The target was deoxyribonucleoside kinase from Megalocytivirus.

Target sequence: MWRTQKNIPQVCAYDKMAPVYTVFGHVGVGKSSLLRSLANTGINVVLEPTDTWEPFFQLYYKDPVRWAAAFQMTVIRSYSHIYSANKDNPLPTVVERSPQCCRAFVAWLYATGQLDTVSHDTINTYIAAVPWFSNVTQVYLRCSPTVAAARALARPNELNPCAPDYMAFLHTQWEARVTPDTIIIDAEQDMDTVRRQFIELLHI

Starting minibinder sequence: PSEELKKALEELKEELKKYLDKYPMKVMNIISFLEYLAENWNEEHFKSAEEAVKQVAGDDPKVMELLKKFKEEAEREHS

Predicted starting complex, target first:
Amino acid sequence: MWRTQKNIPQVCAYDKMAPVYTVFGHVGVGKSSLLRSLANTGINVVLEPTDTWEPFFQLYYKDPVRWAAAFQMTVIRSYSHIYSANKDNPLPTVVERSPQCCRAFVAWLYATGQLDTVSHDTINTYIAAVPWFSNVTQVYLRCSPTVAAARALARPNELNPCAPDYMAFLHTQWEARVTPDTIIIDAEQDMDTVRRQFIELLHI
Amino acid sequence: PSEELKKALEELKEELKKYLDKYPMKVMNIISFLEYLAENWNEEHFKSAEEAVKQVAGDDPKVMELLKKFKEEAEREHS
């Protein structure tokens, strides 16, 4: 029984926030595998809900210009839900990517003529308005675009585009997100080494 | 790339397109990666493309023949 006296002030449940980490990097770099490996370790692990995006992958593949904006809005909406569902979780939380990561994909769609300027600007304004965790530590799984492309290509059931020119473009976007506070892990190393380094970062 | 490598690439791409209905994103990713390899040959990365082709086409003898021809032409040009 934590409190039995009526005059004792209630402790605010979130006066002290558990740490939040976001993990970003290329498709195929091993983000999801790494995060799944943290299951049952006292960490709240939140993966991208890519299964829920599958219908839009199918539409987008067949008619990219028609569906690009709707697809991106669906992805961005997923992050709003991730935030709502996890903002009160008392455990350390590790999230696969963040709303700001969507800017990389939107930039590619615009650069390749799949988004018009009005849609591009509107989507970026929306990204900026998505609520997100404060005091987030960003972890970048760094990998060359060709290694990431080859890894993604070899994966069964990969839904994402992973063509080398696309991955080279995204690489510039990931590198541009690095700040002095970004923790960088060399993801060209074997997975056990990457996992160990990530676990050491979490002090668990 | 040489005319021989370009021809080998186009023949392989056309055969792989027969799998577009079943594996639309995977086939397009494979084709794009093969185009990249024709200009930027890397034997280790070719092994990844070879695995991806097998996931789509299995042991299709025409596909495997064309993949081997592509590899041989690319190795000749970039050796």

All structures and binding effects described here came from computation, not from measurement.

## Design 1: Y36F

The Y36F form of the binder was predicted to grip the target more tightly than the starting sequence did. Tyr36, on the binder's second helix, had rested against target Thr146 and Pro164, and Phe36 kept those contacts. The replacement removed only the hydroxyl, so this largely nonpolar patch probably suited a ring with no polar group to accommodate. This became the working design.

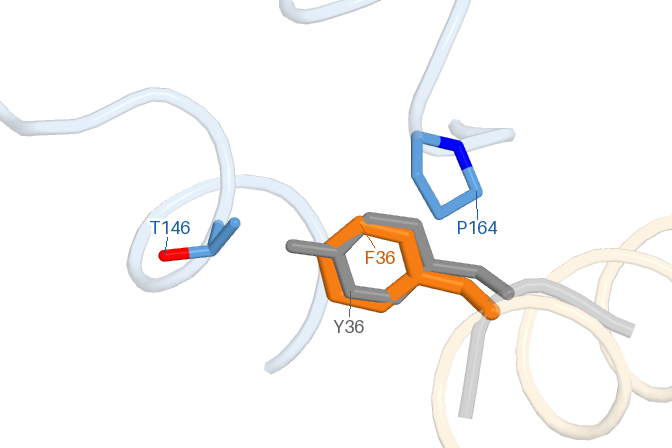
Y36F beside target Thr146 and Pro164, with the old side chain in gray, the new one in orange and target residues in blue. Here and below, any dashes link polar atoms that lie close in one sampled model; the text counts only contacts that most of the models share.

## Design 2: S32M

What S32M did, basically, was reduce predicted binding sharply. Ser32 on binder helix 2 lay against target Ala163, and methionine reached no additional partner. The longer side chain may have been hard to fit, but the contacts alone did not explain so large a loss. Ser32 stayed.

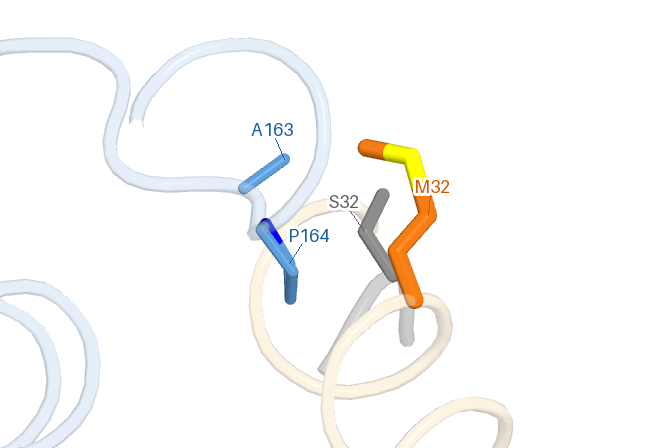
S32M with target Ala163 and Pro164.

## Design 3: H45I and S48V

Where H45I and S48V were made together on helix 3, the binder's computed affinity slipped. His45 had touched target Thr146 and Ala150, whereas Ile45 reached only Thr146. Val48 kept the serine's contact with target Ala150 and added Leu153.

Elsewhere, binder Phe33 gained target Cys162, but Phe36 lost target Thr146 and Gln55 lost its hydrogen bond to the backbone of target Ala154. The β-branched side chains may have shifted how the binder sat, though neither could be blamed alone. Both replacements were dropped.

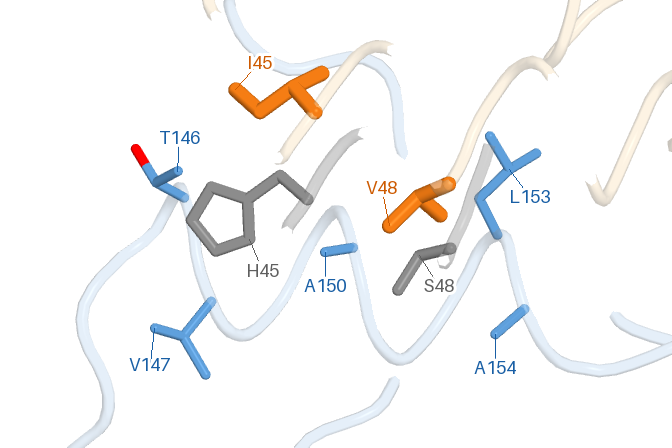
H45I and S48V with target Thr146, Val147, Ala150, Leu153 and Ala154.

## Design 4: Q55I

Here is what Q55I did to the binder: it lowered the modelled affinity. Gln55, on helix 3, had hydrogen-bonded to the backbone of target Ala154 while leaning on Pro156. Isoleucine preserved the proline contact, but a hydrocarbon side chain cannot form a hydrogen bond, which probably accounted for the decline. The working design kept Gln55.

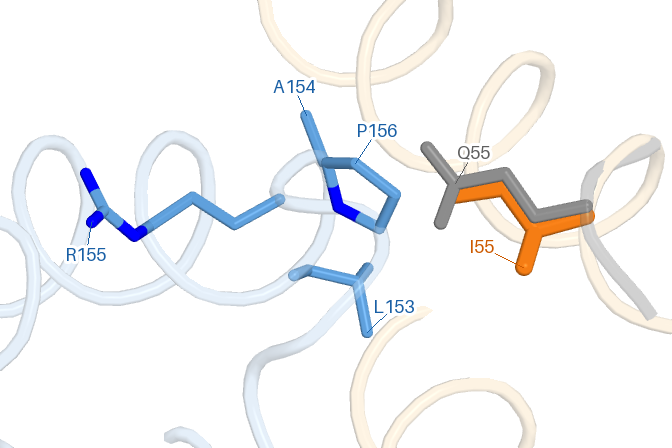
Q55I with target Leu153, Ala154, Arg155 and Pro156.

## Design 5: Q55E

The takeaway for Q55E was that predicted binding deteriorated. Binder Glu55 still met target Pro156, but its hydrogen bond went to the backbone of Asn157 instead of Ala154. Glutamate has nearly the shape of glutamine, yet lacks the amide that can donate to a backbone carbonyl. Together with Q55I, this suggested that the particular bond to Ala154 mattered. Gln55 was again retained.

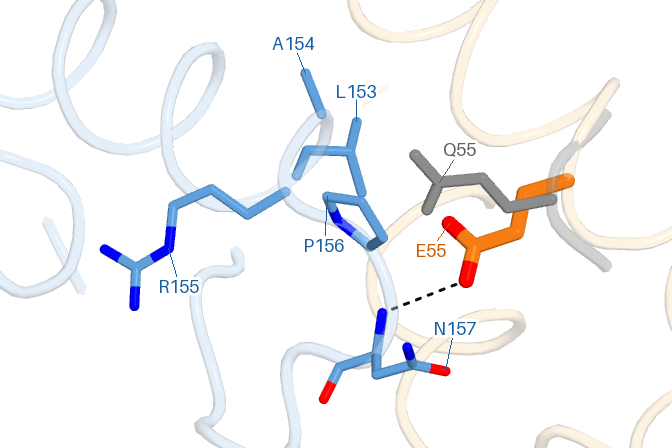
Q55E with the target stretch from Leu153 to Asn157.

## Design 6: I30F

The I30F form was expected to hold the target far less tightly than the working design. Ile30, on binder helix 2, only grazed target Leu153, yet with phenylalanine there the binder could not be placed reliably on the target. The bulky ring may have disturbed packing within the binder or next to Leu153. The replacement was discarded.

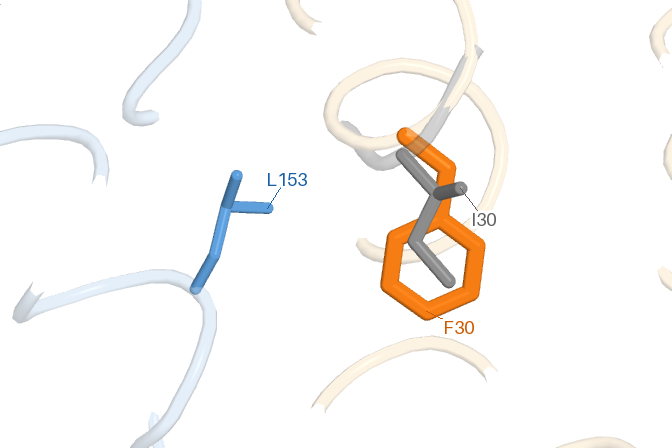
I30F with target Leu153.

## Design 7: I30R

What I30R did, in essence, was cut computed binding severely. The light touch of binder Ile30 on target Leu153 gave way to a complex too uncertain for its contacts to be read. Since an aromatic and a charged replacement both fared badly, the position probably needed the compact, nonpolar shape of isoleucine, which stayed.

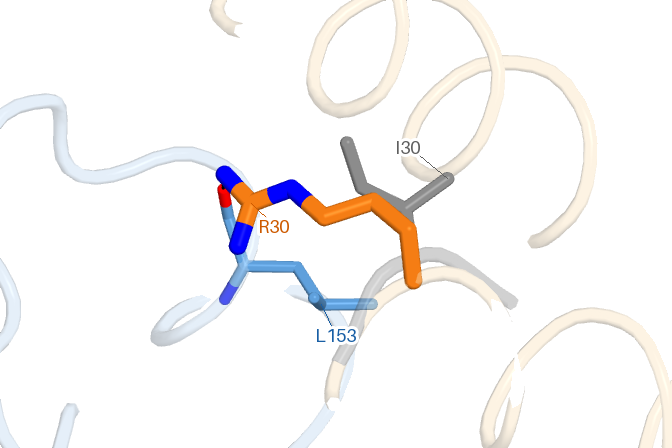
I30R with target Leu153.

## Design 8: K26I

Where K26I was made, the binder's predicted affinity fell steeply. Lys26 had reached from helix 2 to hydrogen-bond with the backbone of target Leu153 and Arg155, where a target helix runs into a loop. The C-terminal end of a helix exposes carbonyl oxygens, which suit a positively charged amino group. Isoleucine offered neither the reach nor the donor, a likely reason why no dependable bound arrangement emerged. Lys26 was kept.

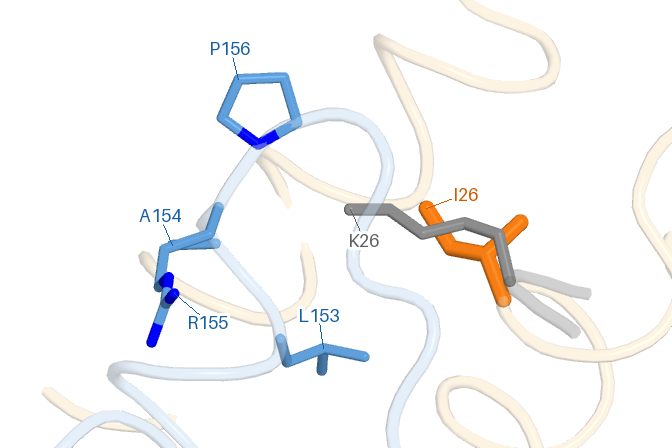
K26I with target Leu153, Ala154, Arg155 and Pro156.

## Design 9: A49I

Here is what A49I did: it greatly lowered the binder's expected affinity. Ala49 on helix 3 had just brushed target Leu153, and isoleucine made fuller contact with it. However, binder Phe33 and Ala52 already lay against that leucine, so the added bulk may have crowded a well-filled space. More contact need not mean a better fit, and the working design retained Ala49.

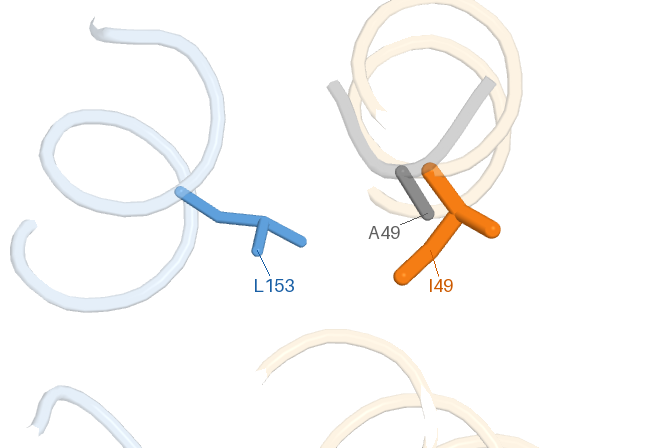
A49I with target Leu153.

## Design 10: F36L

For F36L, the takeaway was that modelled binding deteriorated badly. Binder Phe36 had spanned target Thr146 and Pro164, while leucine reached only the proline. Tyrosine and phenylalanine had each covered the whole patch, which suggested that the breadth of an aromatic ring mattered as well as nonpolar character. Phe36 remained.

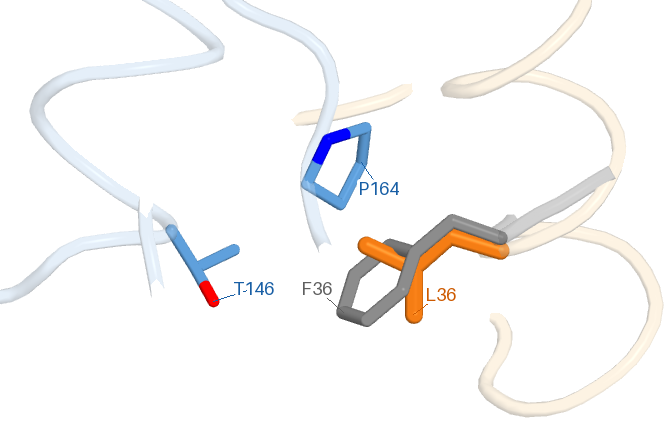
F36L with target Thr146 and Pro164.

## Design 11: M28K and R76K

The form carrying M28K and R76K was predicted to grip the target more tightly. Neither Met28 on binder helix 2 nor Arg76 on helix 4 had made lasting contact with the target. Afterwards, Lys28 just skimmed target Tyr61, and Lys76 still had no regular partner there.

Such marginal contact did not explain the gain. Lysine generally suits an exposed helix surface, so the effect may have been indirect, and it could not be assigned to either replacement alone. Both entered the working design.

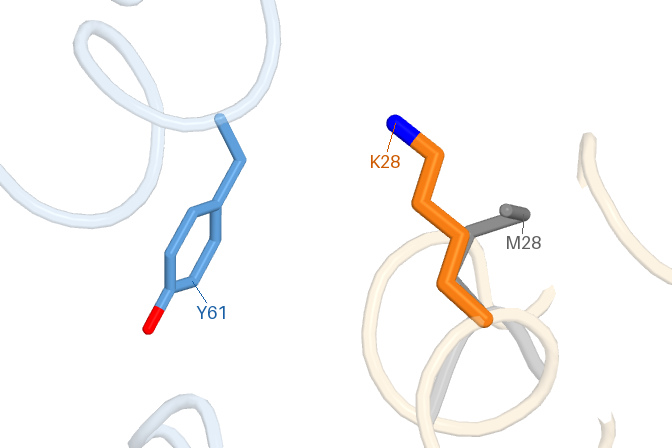
M28K with target Tyr61.

## Design 12: H45L

Basically, H45L reduced computed binding by a wide margin. Like isoleucine before it, leucine at this helix 3 position kept target Thr146 and lost Ala150. Binder Ser48 gained a hydrogen bond to the backbone of that alanine, evidently without making up the difference. The flat histidine ring seemed to bridge this part of the target helix better than a branched aliphatic chain, and His45 stayed.

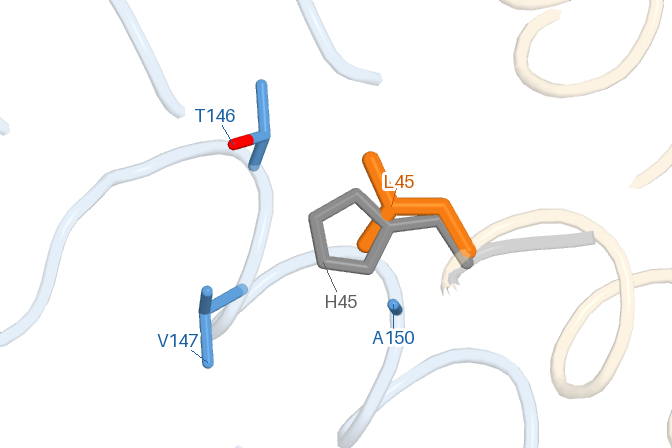
H45L with target Thr146, Val147 and Ala150.

## Design 13: F33D

Where F33D was made, the modelled affinity plunged. Phe33 on binder helix 2 had nestled among target Ala149, Ala150, Leu153 and Pro164, at the hydrophobic centre of the site. With aspartate, no trustworthy placement of the binder was found. A short, charged side chain would be expected to leave that surface uncovered and to resist burial away from water. The working design kept Phe33.

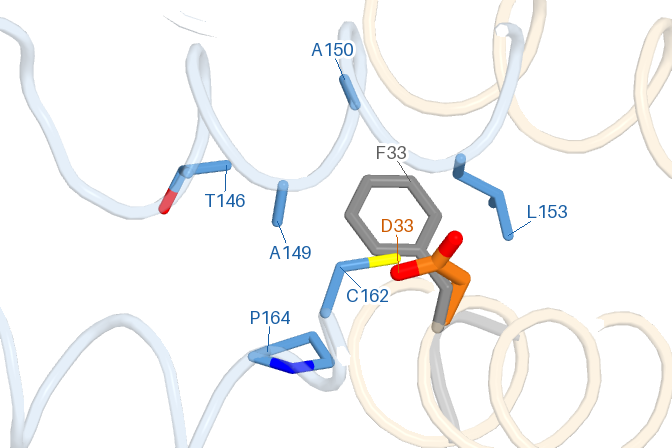
F33D, overlaid on the earlier design's pose, with target Thr146, Ala149, Ala150, Leu153, Cys162 and Pro164.

## Design 14: K26Q and F33M

Here is what K26Q and F33M did together: they lowered predicted affinity drastically. On binder helix 2, Met33 kept the ring's contacts with target Ala149, Ala150, Leu153 and Pro164. Gln26, however, lost the lysine's hydrogen bonds to the backbone of target Leu153 and Arg155, and merely grazed Glu158. Binder Gln55 also came away from target Pro156, while Ser48 gained a hydrogen bond to the backbone of target Ala150.

Losing the lysine's bonds was a plausible cause, in line with K26I, but flexible methionine may also have been a poor substitute for a rigid ring. The effects were not separated, and neither replacement was carried forward.

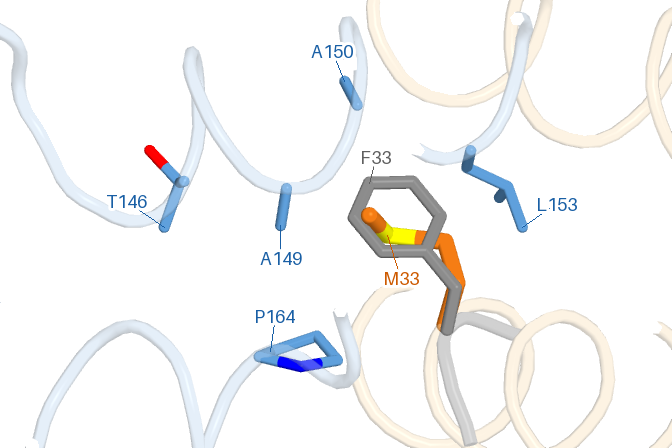
F33M with target Thr146, Ala149, Ala150, Leu153 and Pro164.

## Design 15: H45P

The takeaway for H45P was a large deterioration in expected binding. Pro45 touched target Thr146 but missed Ala150, as the other replacements of binder His45 had. Binder Asn29 also lost its hydrogen bond to the backbone of target Asn160. Proline restricts the main chain and lacks an amide hydrogen, so it may additionally have altered helix 3. His45 was retained.

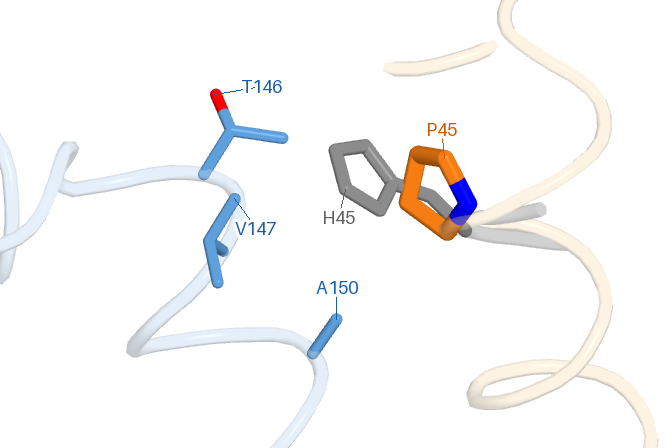
H45P with target Thr146, Val147 and Ala150.

## Design 16: K26R and S48Q

The binder with K26R and S48Q was computed to grip the target much less tightly. Arg26 on helix 2 kept a positive charge but only skirted the target loop from Arg155 to Glu158, without the lysine's backbone hydrogen bonds. Gln48 on helix 3 held on to target Ala150 and added Ala154. The broad guanidinium group may have fitted poorly where lysine's small tip had sat, although the larger residue at position 48 could also have contributed. Both replacements were set aside.

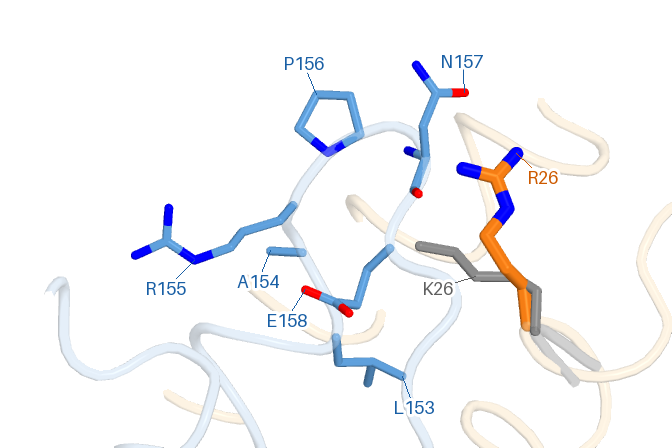
K26R with the target stretch from Leu153 to Glu158.

## Design 17: N29D

What N29D did, basically, was boost predicted binding. Asn29 on binder helix 2 had hydrogen-bonded to the backbone of target Asn160 and Cys162, and had lain against Pro161 and Cys162. Asp29 kept only the bond and the packing with Cys162. Meanwhile, binder Glu51 gained contact with target Ala154, and binder Ser32 left target Ala163.

A carboxylate is a strong acceptor for a backbone NH, so a better bond to Cys162 may have outweighed the lost contacts. A small shift in the binder's seating could also have helped. N29D joined the working design.

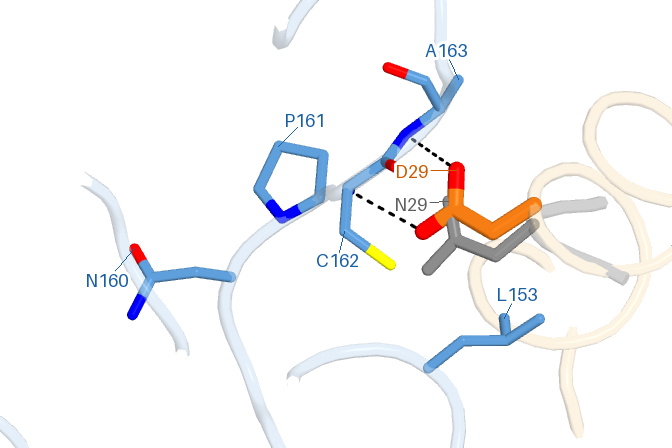
N29D with target Leu153, Asn160, Pro161, Cys162 and Ala163.

## What the predictions favored

The best design overall carried Y36F, M28K, R76K and N29D. Its interface was modelled with confidence, and it was predicted to bind far better than the starting binder.

Final sequence: PSEELKKALEELKEELKKYLDKYPMKVKDIISFLEFLAENWNEEHFKSAEEAVKQVAGDDPKVMELLKKFKEEAEKEHS

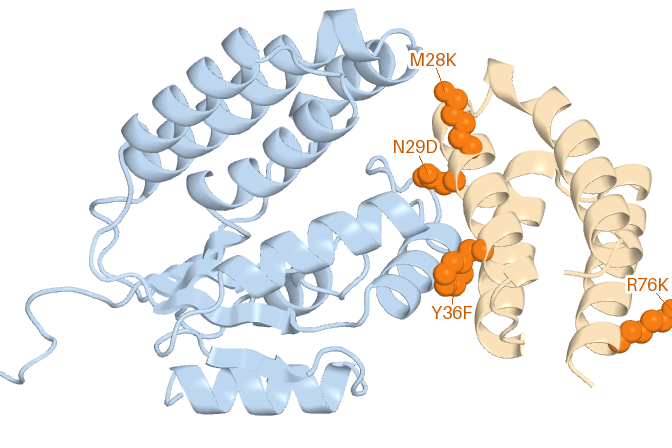
The whole final complex, with the target in pale blue, the binder in pale orange and the side chains that differ from the start as orange spheres.

Against this target, the predictions favored aromatic residues on binder helix 2 to cover the nonpolar surface: Phe33 among target Ala149, Ala150, Leu153 and Pro164, and Phe36 across target Thr146 and Pro164. On helix 3, they favored His45 bridging target Thr146 and Ala150, with small residues at positions 48, 49 and 52 along the same target helix.

Around that centre, they favored polar side chains matched to the target's backbone: binder Lys26 for Leu153 and Arg155, binder Gln55 for Ala154, and binder Asp29 for Cys162. Binder Met25 added packing against target Tyr61, and the lysines at 28 and 76 were supported only as a pair.

The changes to avoid, by the same predictions, were a negative charge at binder position 33, loss of the aromatic ring at 36 or 45, extra bulk at 30, 32 or 49, and replacements at 26 or 55 that gave up the original backbone hydrogen bonds, however similar the new side chain looked.